Q: The target is the globin domain of flavohemoprotein B from Dictyostelium discoideum.

Target sequence: MLSQKSIQIIKSTVPLLEKYGVEITSLFYKNMFEAQPQFLNIFNHSNQRNQKQPVALANTILQSAIHIEKLNEINLMPIVHKHVALGITPEMYPIVGAHLLGAMKTVMQDEATPEIMAAWTEAYRAVAQAFMDAEE

Starting binder: SSEEKMSEKEKKLREKMKKFLEELKEEAKNAGVEKGVEVFVELIESHLEIMEDENSKMERPVDLFFIFILFSLLVSKIEELKAKQ

A model of the two together, with the target as the first chain:
């Protein structure tokens, strides 16, 4: 369960996500695929016409920030997860989180204060934990 | 082959997600709250379309994680809007 302080901090980042969102998610995908050498050509996203992936993810993160108190209602996640059971290994969640939070810090620079990064780290871990708990 | 089995499991998962999304869209329509949840529906559809792209197969854990979040928000928002009626 997220603290009320973290909820308010996350909501306060909405303007930053509107400004930097696609840059953050573009860097996130770049860094994720550099860790997997078989994806070295991912840097050439210009070869993929109408690339929507970073935009879709940025908008999803924006909606998560806007509605973060709803994600604090963990009783709904087990029900939703039962319908969309995913088979993602637990090891992937820390990896995804590290790259996403790292990209956020890199792109936002001084605007990614320690308080902002702590709040987003807390939020990611809470959602990932609920997701892993529902996989059982 | 293990790659072939994983592809079939993933196809079944995508079909379950599309079916669940259609059920939620119908629920929202019948309750008159369709406009209040449009953004979540559109984003789920965008992620599902991305997952069908052959070039995005190794990124699928990311899309699946965020689709789960979007479904959670969609279900929660439908319930909220119905309760306000």
């Amino acid at each position: 369960m997220l603290s009320q302080k973290s909820i308010q901090i996350i909501k306060s980042t909405v303007p930053l996500l509107e400004k930097y969102g696609v840059e953050i998610t573009s860097l996130f995908y770049k860094n994720m695929f550099e860790a997997q050498p078989q994806f070295l050509n991912i840097f050439n996203h210009s070869n993929q016409r109408n690339q929507k992936q970073p935009v879709a993810l940025a908008n999803t993160i924006l909606q998560s920030a806007i509605h973060i108190e709803k994600l604090n209602e963990i009783n709904l996640m087990p029900i939703v997860h039962k319908h969309v059971a995913l088979g993602i290994t637990p090891e992937m969640y820390p990896i995804v989180g590290a790259h996403l939070l790292g990209a956020m810090k890199t792109v936002m620079q001084d605007e990614a204060t320690p308080e902002i990064m702590a709040a987003w780290t807390e939020a990611y871990r809470a959602v990932a934990q609920a997701f892993m708990d529902a996989e059982e | 082959s293990s790659e072939e089995k994983m592809s079939e499991k993933e196809k079944k998962l995508r079909e379950k997600m599309k079916k669940f999304l259609e059920e939620l869209k119908e629920e929202a329509k019948n309750a008159g709250v369709e406009k209040g949840v449009e953004v979540f529906v559109e984003l789920i559809e965008s992620h599902l379309e991305i997952m069908e792209d052959e070039n995005s197969k190794m990124e699928r854990p990311v899309d699946l994680f965020f689709i789960f979040i979007l479904f959670s928000l969609l279900v929660s928002k439908i319930e909220e809007l119905k309760a306000k009626q």

All structures and binding changes discussed here are computed predictions, not laboratory measurements.

How does the binder fare with V39→E, M58→Y, F65→K and F68→L?

A: It is expected to be a far weaker binder, so the start remains the working design. Originally, binder F65 and F68 lie against a largely nonpolar target surface that includes V80, Y93, Y124 and F131, while V39 meets target Q63 and M58 meets target F39. The mutant cannot be placed reliably, so its contacts are unknown. A charge at position 65 is a plausible culprit, though it isn't tested alone.

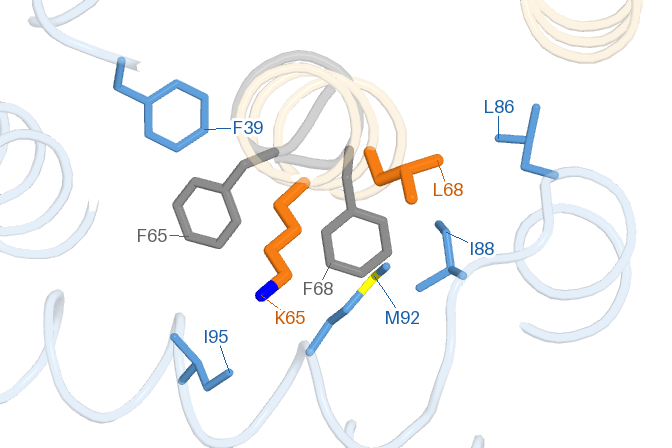
F68→L and F65→K, with the old binder overlaid on the new pose: old side chains gray, new ones orange, and target residues, including L86, I88 and M92, blue. Dashes in these pictures mark polar contacts in a single prediction; the discussion ignores those that don't recur across predictions.

Q: What about I50→R, N55→L, E59→I and I69→M?

A: This mutant underperforms in silico. Binder R50 hydrogen-bonds to target Q53, and L55 reaches target I42 and S46. Position 59 trades target Y29 for F33, F39 and F43, and position 69 trades target V127 for S64. Binder F65 also loses target A128. The new contacts may not repay the disturbance around V127 and A128.

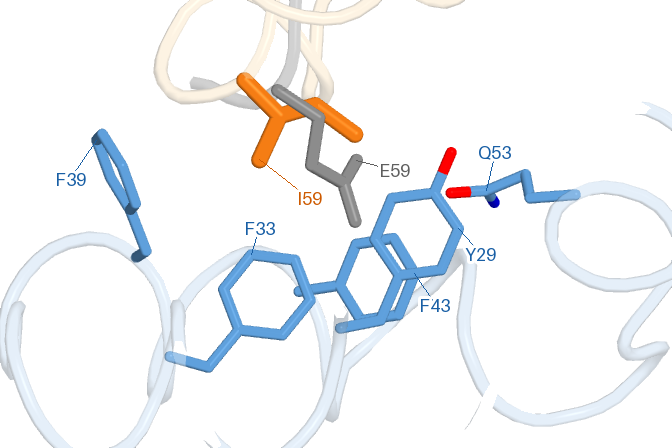
E59→I among target Y29, F33, F39 and F43.

Q: And H47→Q, F68→Y, F71→L and L73→M?

A: A much weaker binder is expected. In the working design, H47 hydrogen-bonds to target T60, while the other mutated residues cover target side chains including L71, V80, V84 and F131. The mutant has no trustworthy pose, so the contacts cannot show which change matters.

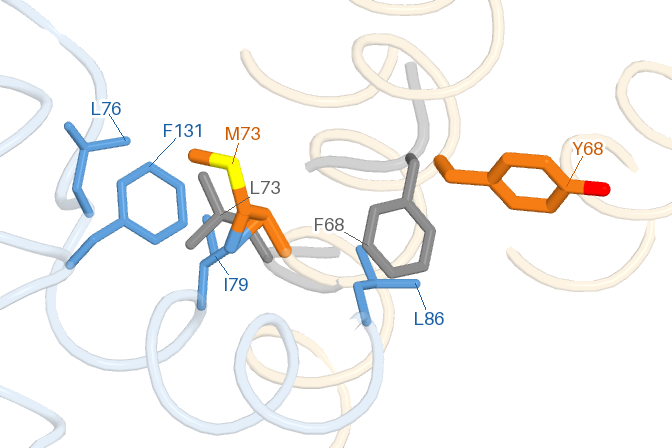
L73→M and F68→Y near target L76, I79, L86 and F131, with the old binder overlaid on the new pose.

Q: What do L64→W and V75→F do?

A: The pair underperforms in silico. Binder position 64 leaves target L86 and I88 for V84, and position 75 leaves target V80 for L76 and M77. The binder shifts, and its first helix loses the contacts from L13 and M17 to target V84. The larger rings probably don't fit the original arrangement.

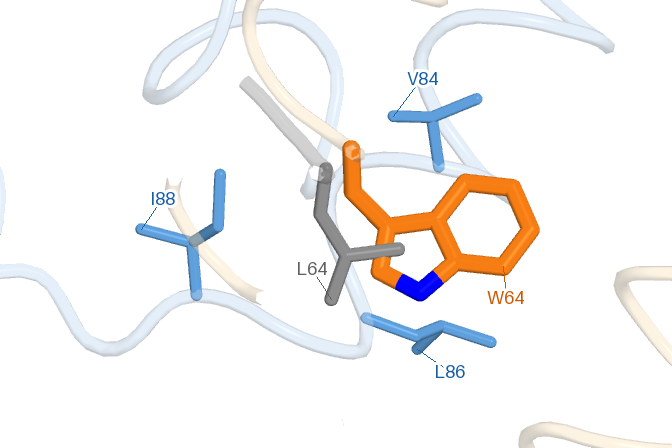
L64→W beside target V84, L86 and I88.

Q: How about I50→L with S76→V?

A: This one outperforms in silico and becomes the working design. On the binder's second helix, L50 keeps target Q53 and adds K52. On the third, where serine only grazed the target, V76 rests against target K70 and I74. Binder V62 also gains target L57. Better nonpolar packing may outweigh the approach of binder K77 to the similarly charged target K70.

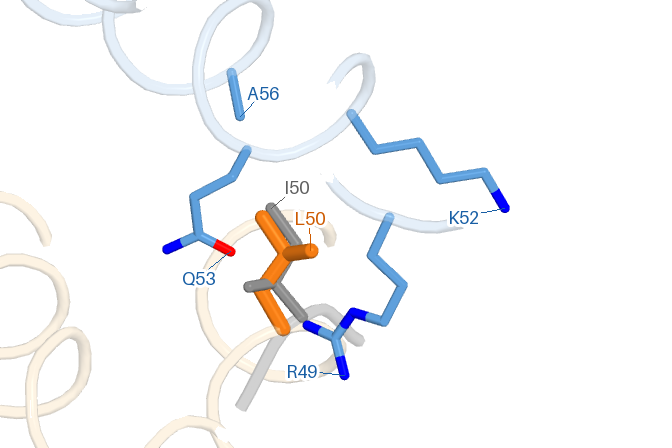
I50→L near target R49, K52, Q53 and A56.

Q: From there, what happens with S46→I and V76→S?

A: The mutant is expected to be a weaker binder. Binder I46 only brushes target A56, as serine did. Position 76 gives up target K70 and I74 for L76, and the binder's first helix loses contacts with target K82 and H83. The extra bulk at 46 seems to offer nothing in return.

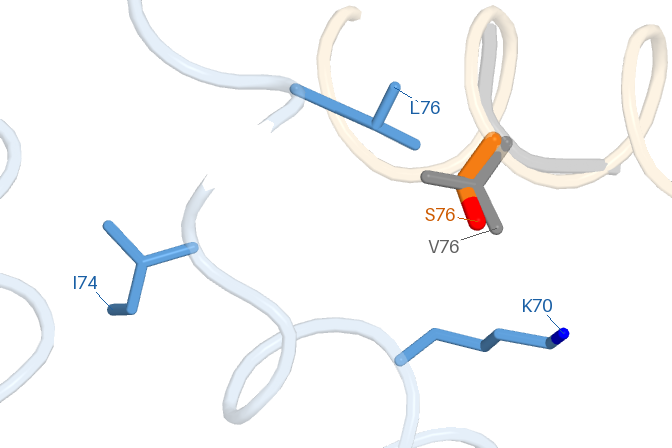
V76→S beside target K70, I74 and L76.

Q: Suppose V76→S comes with S72→V instead?

A: That underperforms in silico by a wide margin. Binder S72 only skims the target, whereas V72 presses against target I74, L76 and I79, and the binder moves. Since S76 keeps target K70 and I74 here, crowding at 72 is a reasonable suspicion.

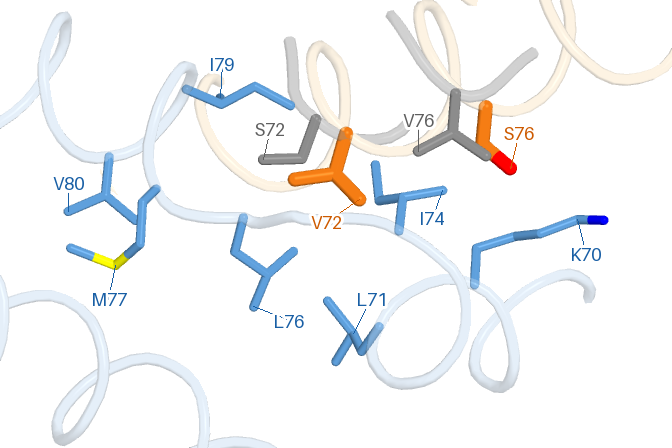
S72→V and V76→S near target K70, I74, L76 and I79.

Q: What comes of F20→I and F68→K?

A: A weaker binder is expected. Binder position 20 still touches target H83. K68 forms a salt bridge with target E135 and hydrogen bonds to target H81 and the V84 backbone, but it lacks the ring's contacts with target M77 and V80, and the pose changes. The new polar bonds apparently don't cover the combined cost of the mutations.

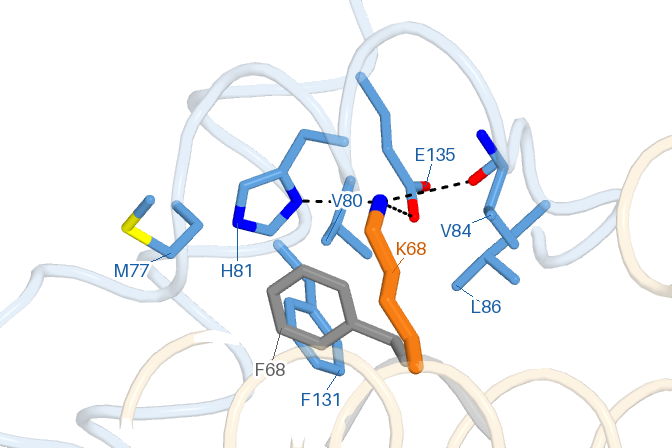
F68→K among target M77, V80, H81, F131 and E135.

Q: And E54→S, L64→I, F66→A and V76→S?

A: The result is expected to be a stronger binder, and all four pass into the working design. Binder I64 keeps target I88. A66 retains target T60 but lets go of L57 and I61, while S54 and S76 make only glancing contact. Elsewhere, binder F40 and L73 gain target Q63, and S56 gains target F33. Removing the ring at 66 may let its neighbors settle closer, but no single mutation can take the credit.

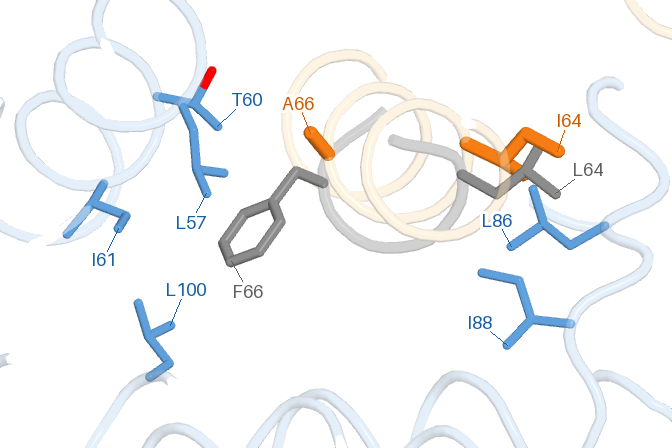
F66→A and L64→I near target L57, T60, I61 and I88.

Q: How do K12→E, L50→F, V62→L and F68→K compare with that?

A: They perform about the same in silico, and the working design stays. Binder position 12 has no lasting contact either way. F50 trades target N47 for A56, and L62 trades target L57 for M32 and V96. K68 keeps target F131 and again pairs with E135. Lysine is either tolerated in this setting or offset by the other changes.

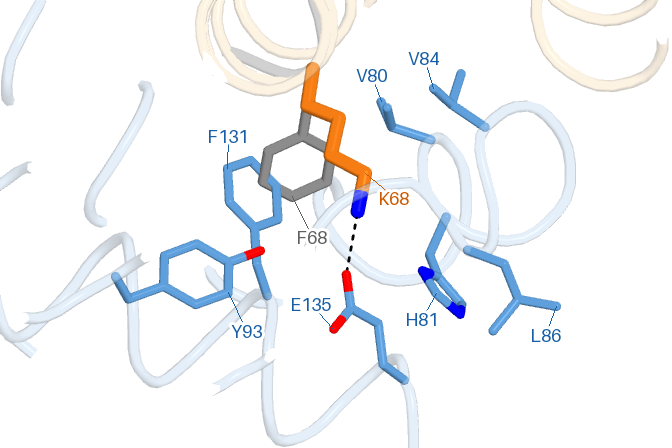
F68→K beside target V84, F131 and E135.

Q: What about L43→A and F68→S?

A: Together they underperform in silico. Binder A43 hardly reaches target N59, which leucine leaned on, and S68 keeps target F131 but loses V80 and L86. Both side chains shrink, probably leaving the interface less well filled.

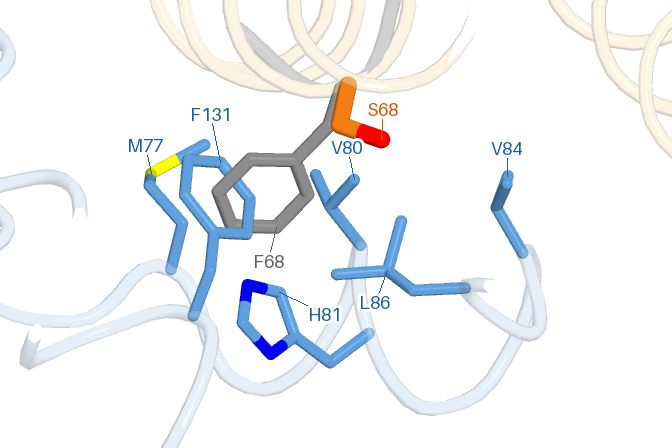
F68→S among target V80, L86 and F131.

Q: What is predicted for H47→L, M58→E, F65→D and L73→T?

A: This mutant is expected to be a far weaker binder. No dependable pose emerges, so only the old contacts offer clues. Leucine cannot make binder H47's hydrogen bond to target T60, and threonine shortens the side chain that met target Q63 and L71. Acids replace M58, beside target M32 and F39, and F65, among target Y93, Y124 and F131. Burying charge there would likely be costly.

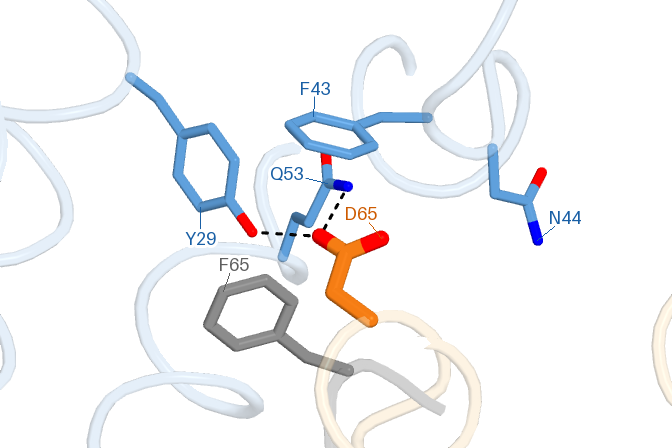
F65→D with target Y29, F43, N44 and Q53, the old binder overlaid on the new pose.

Q: And F40→S with I64→L?

A: In silico, it underperforms the working design. Binder F40 lies against target Q63 and H67, whereas serine finds no stable partner. L64 loses target I88 and only grazes other residues. Either loss of packing could account for the result.

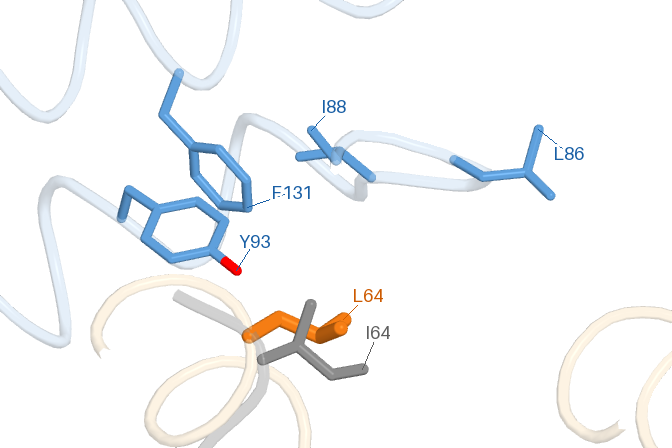
I64→L near target L86, I88, Y93 and F131.

Q: How do F68→H and I69→L fare?

A: Predicted binding is essentially unchanged, and neither is kept. Binder H68 preserves the contacts with target V80, L86 and F131 and adds a hydrogen bond to the target's V84 backbone. L69 keeps target L71 and swaps V127 for F131. A ring for a ring and one aliphatic chain for another seem to fill the space comparably.

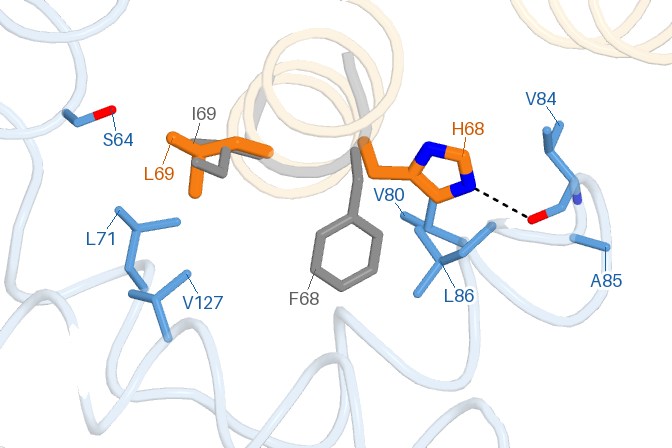
F68→H and I69→L near target L71, V80, V84 and V127.

Q: What about M17→I and I64→V?

A: The pair is expected to make a weaker binder. Binder position 17 still meets target V84, and 64 still meets target I88, so these contacts explain little. Farther off, the salt bridge from binder E80 to target K70 disappears, which may contribute.

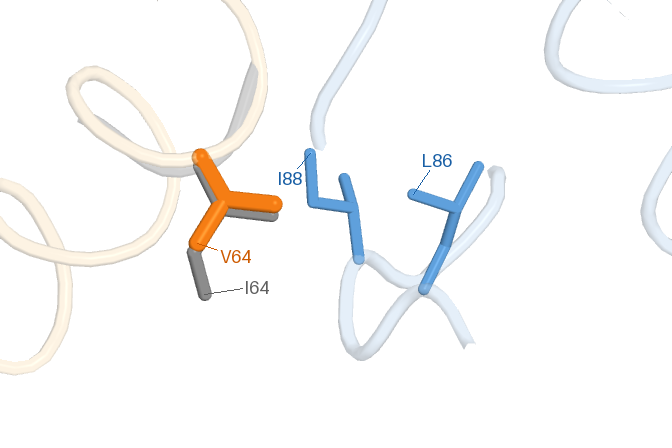
I64→V beside target L86 and I88.

Q: What happens with F71→L and S76→A?

A: This mutant slightly outperforms in silico and becomes the working design. Binder A76 sits against target K70 and I74, where serine made little contact, while binder L71 eases away from target V80 and V84. Binder F20 picks up target V80, and the backbone of P61 hydrogen-bonds to target Y93. A small nonpolar group at 76 may suit the target's isoleucine and the carbon stem of its lysine.

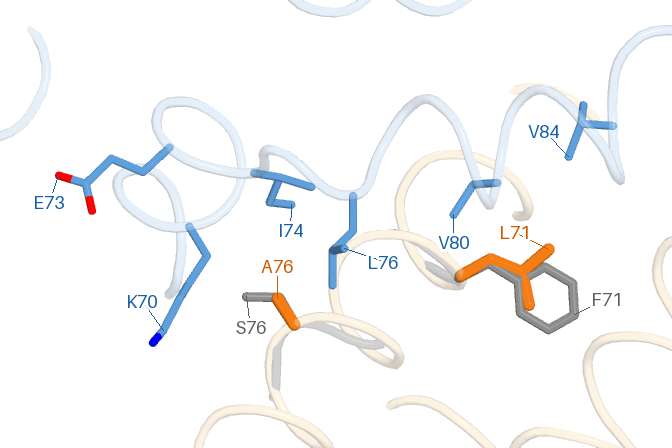
S76→A and F71→L near target K70, I74, V80 and V84.

Q: And F20→I, L50→A, S56→D and F68→K?

A: That combination underperforms in silico. Binder I20 loses target V80 and scarcely reaches H83, A50 loses target K52, and D56 puts a charge beside target F33 and F43. K68 once more pairs with target E135 but leaves M77, V80 and H81, and the binder shifts. Lost packing at several sites is a likely cause.

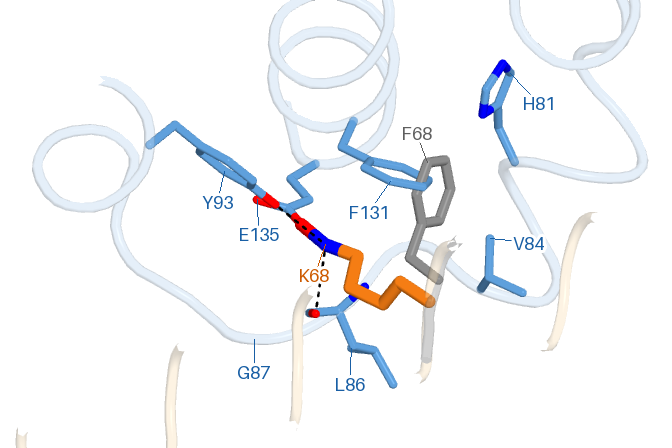
F68→K among target L86, Y93, F131 and E135.

Q: Which design comes out best overall?

A: The working design carrying I50→L, E54→S, L64→I, F66→A, F71→L and S76→A, which is expected to be a far stronger binder than the start and has a confidently predicted interface.

Its sequence: SSEEKMSEKEKKLREKMKKFLEELKEEAKNAGVEKGVEVFVELIESHLELMEDSNSKMERPVDIFAIFILLSLLVAKIEELKAKQ

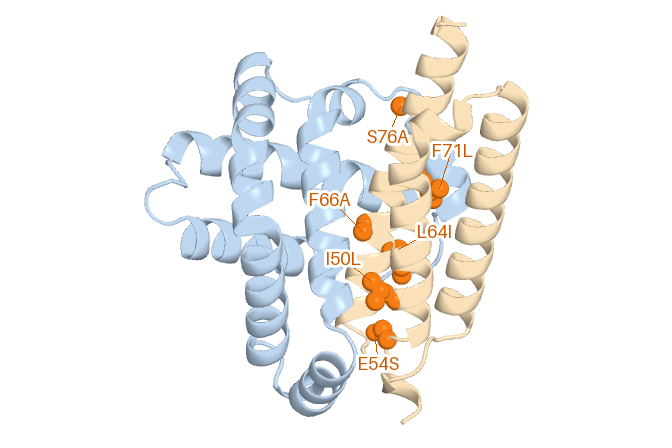
The whole final complex, with the target pale blue, the binder pale orange and side chains that differ from the start as orange spheres.

Q: So what does this target want from a binder?

A: The predictions favor a mostly nonpolar face on the binder's third helix. At its center, F65 meets target Y93, Y124, V127 and F131. Both mutants with a charge there fare far worse, though each carries other changes. Position 68 suits a ring against target V80 and F131, with histidine apparently able to stand in for phenylalanine. Mutants with lysine there at best break even, despite the salt bridge.

Around that core, they favor isoleucine at 64 against target I88, an aliphatic chain at 69, and alanine or valine at 76 near target K70 and I74, although serine there also appears in an improved mutant. Large rings seem unnecessary at 66 and 71. Support comes from binder F20 on target V80 and H83, F40 on target Q63 and H67, L50 on target K52 and Q53, and M58 on target M32 and F39. The best design also keeps polar links from H47 to target T60 and from E80 to target K70.

The predictions argue against charge at binder position 65, extra bulk at 64, 72 or 75, and cutting 40, 43 or 68 down to a small side chain. Because the mutations always come in groups, each of these preferences is an inference.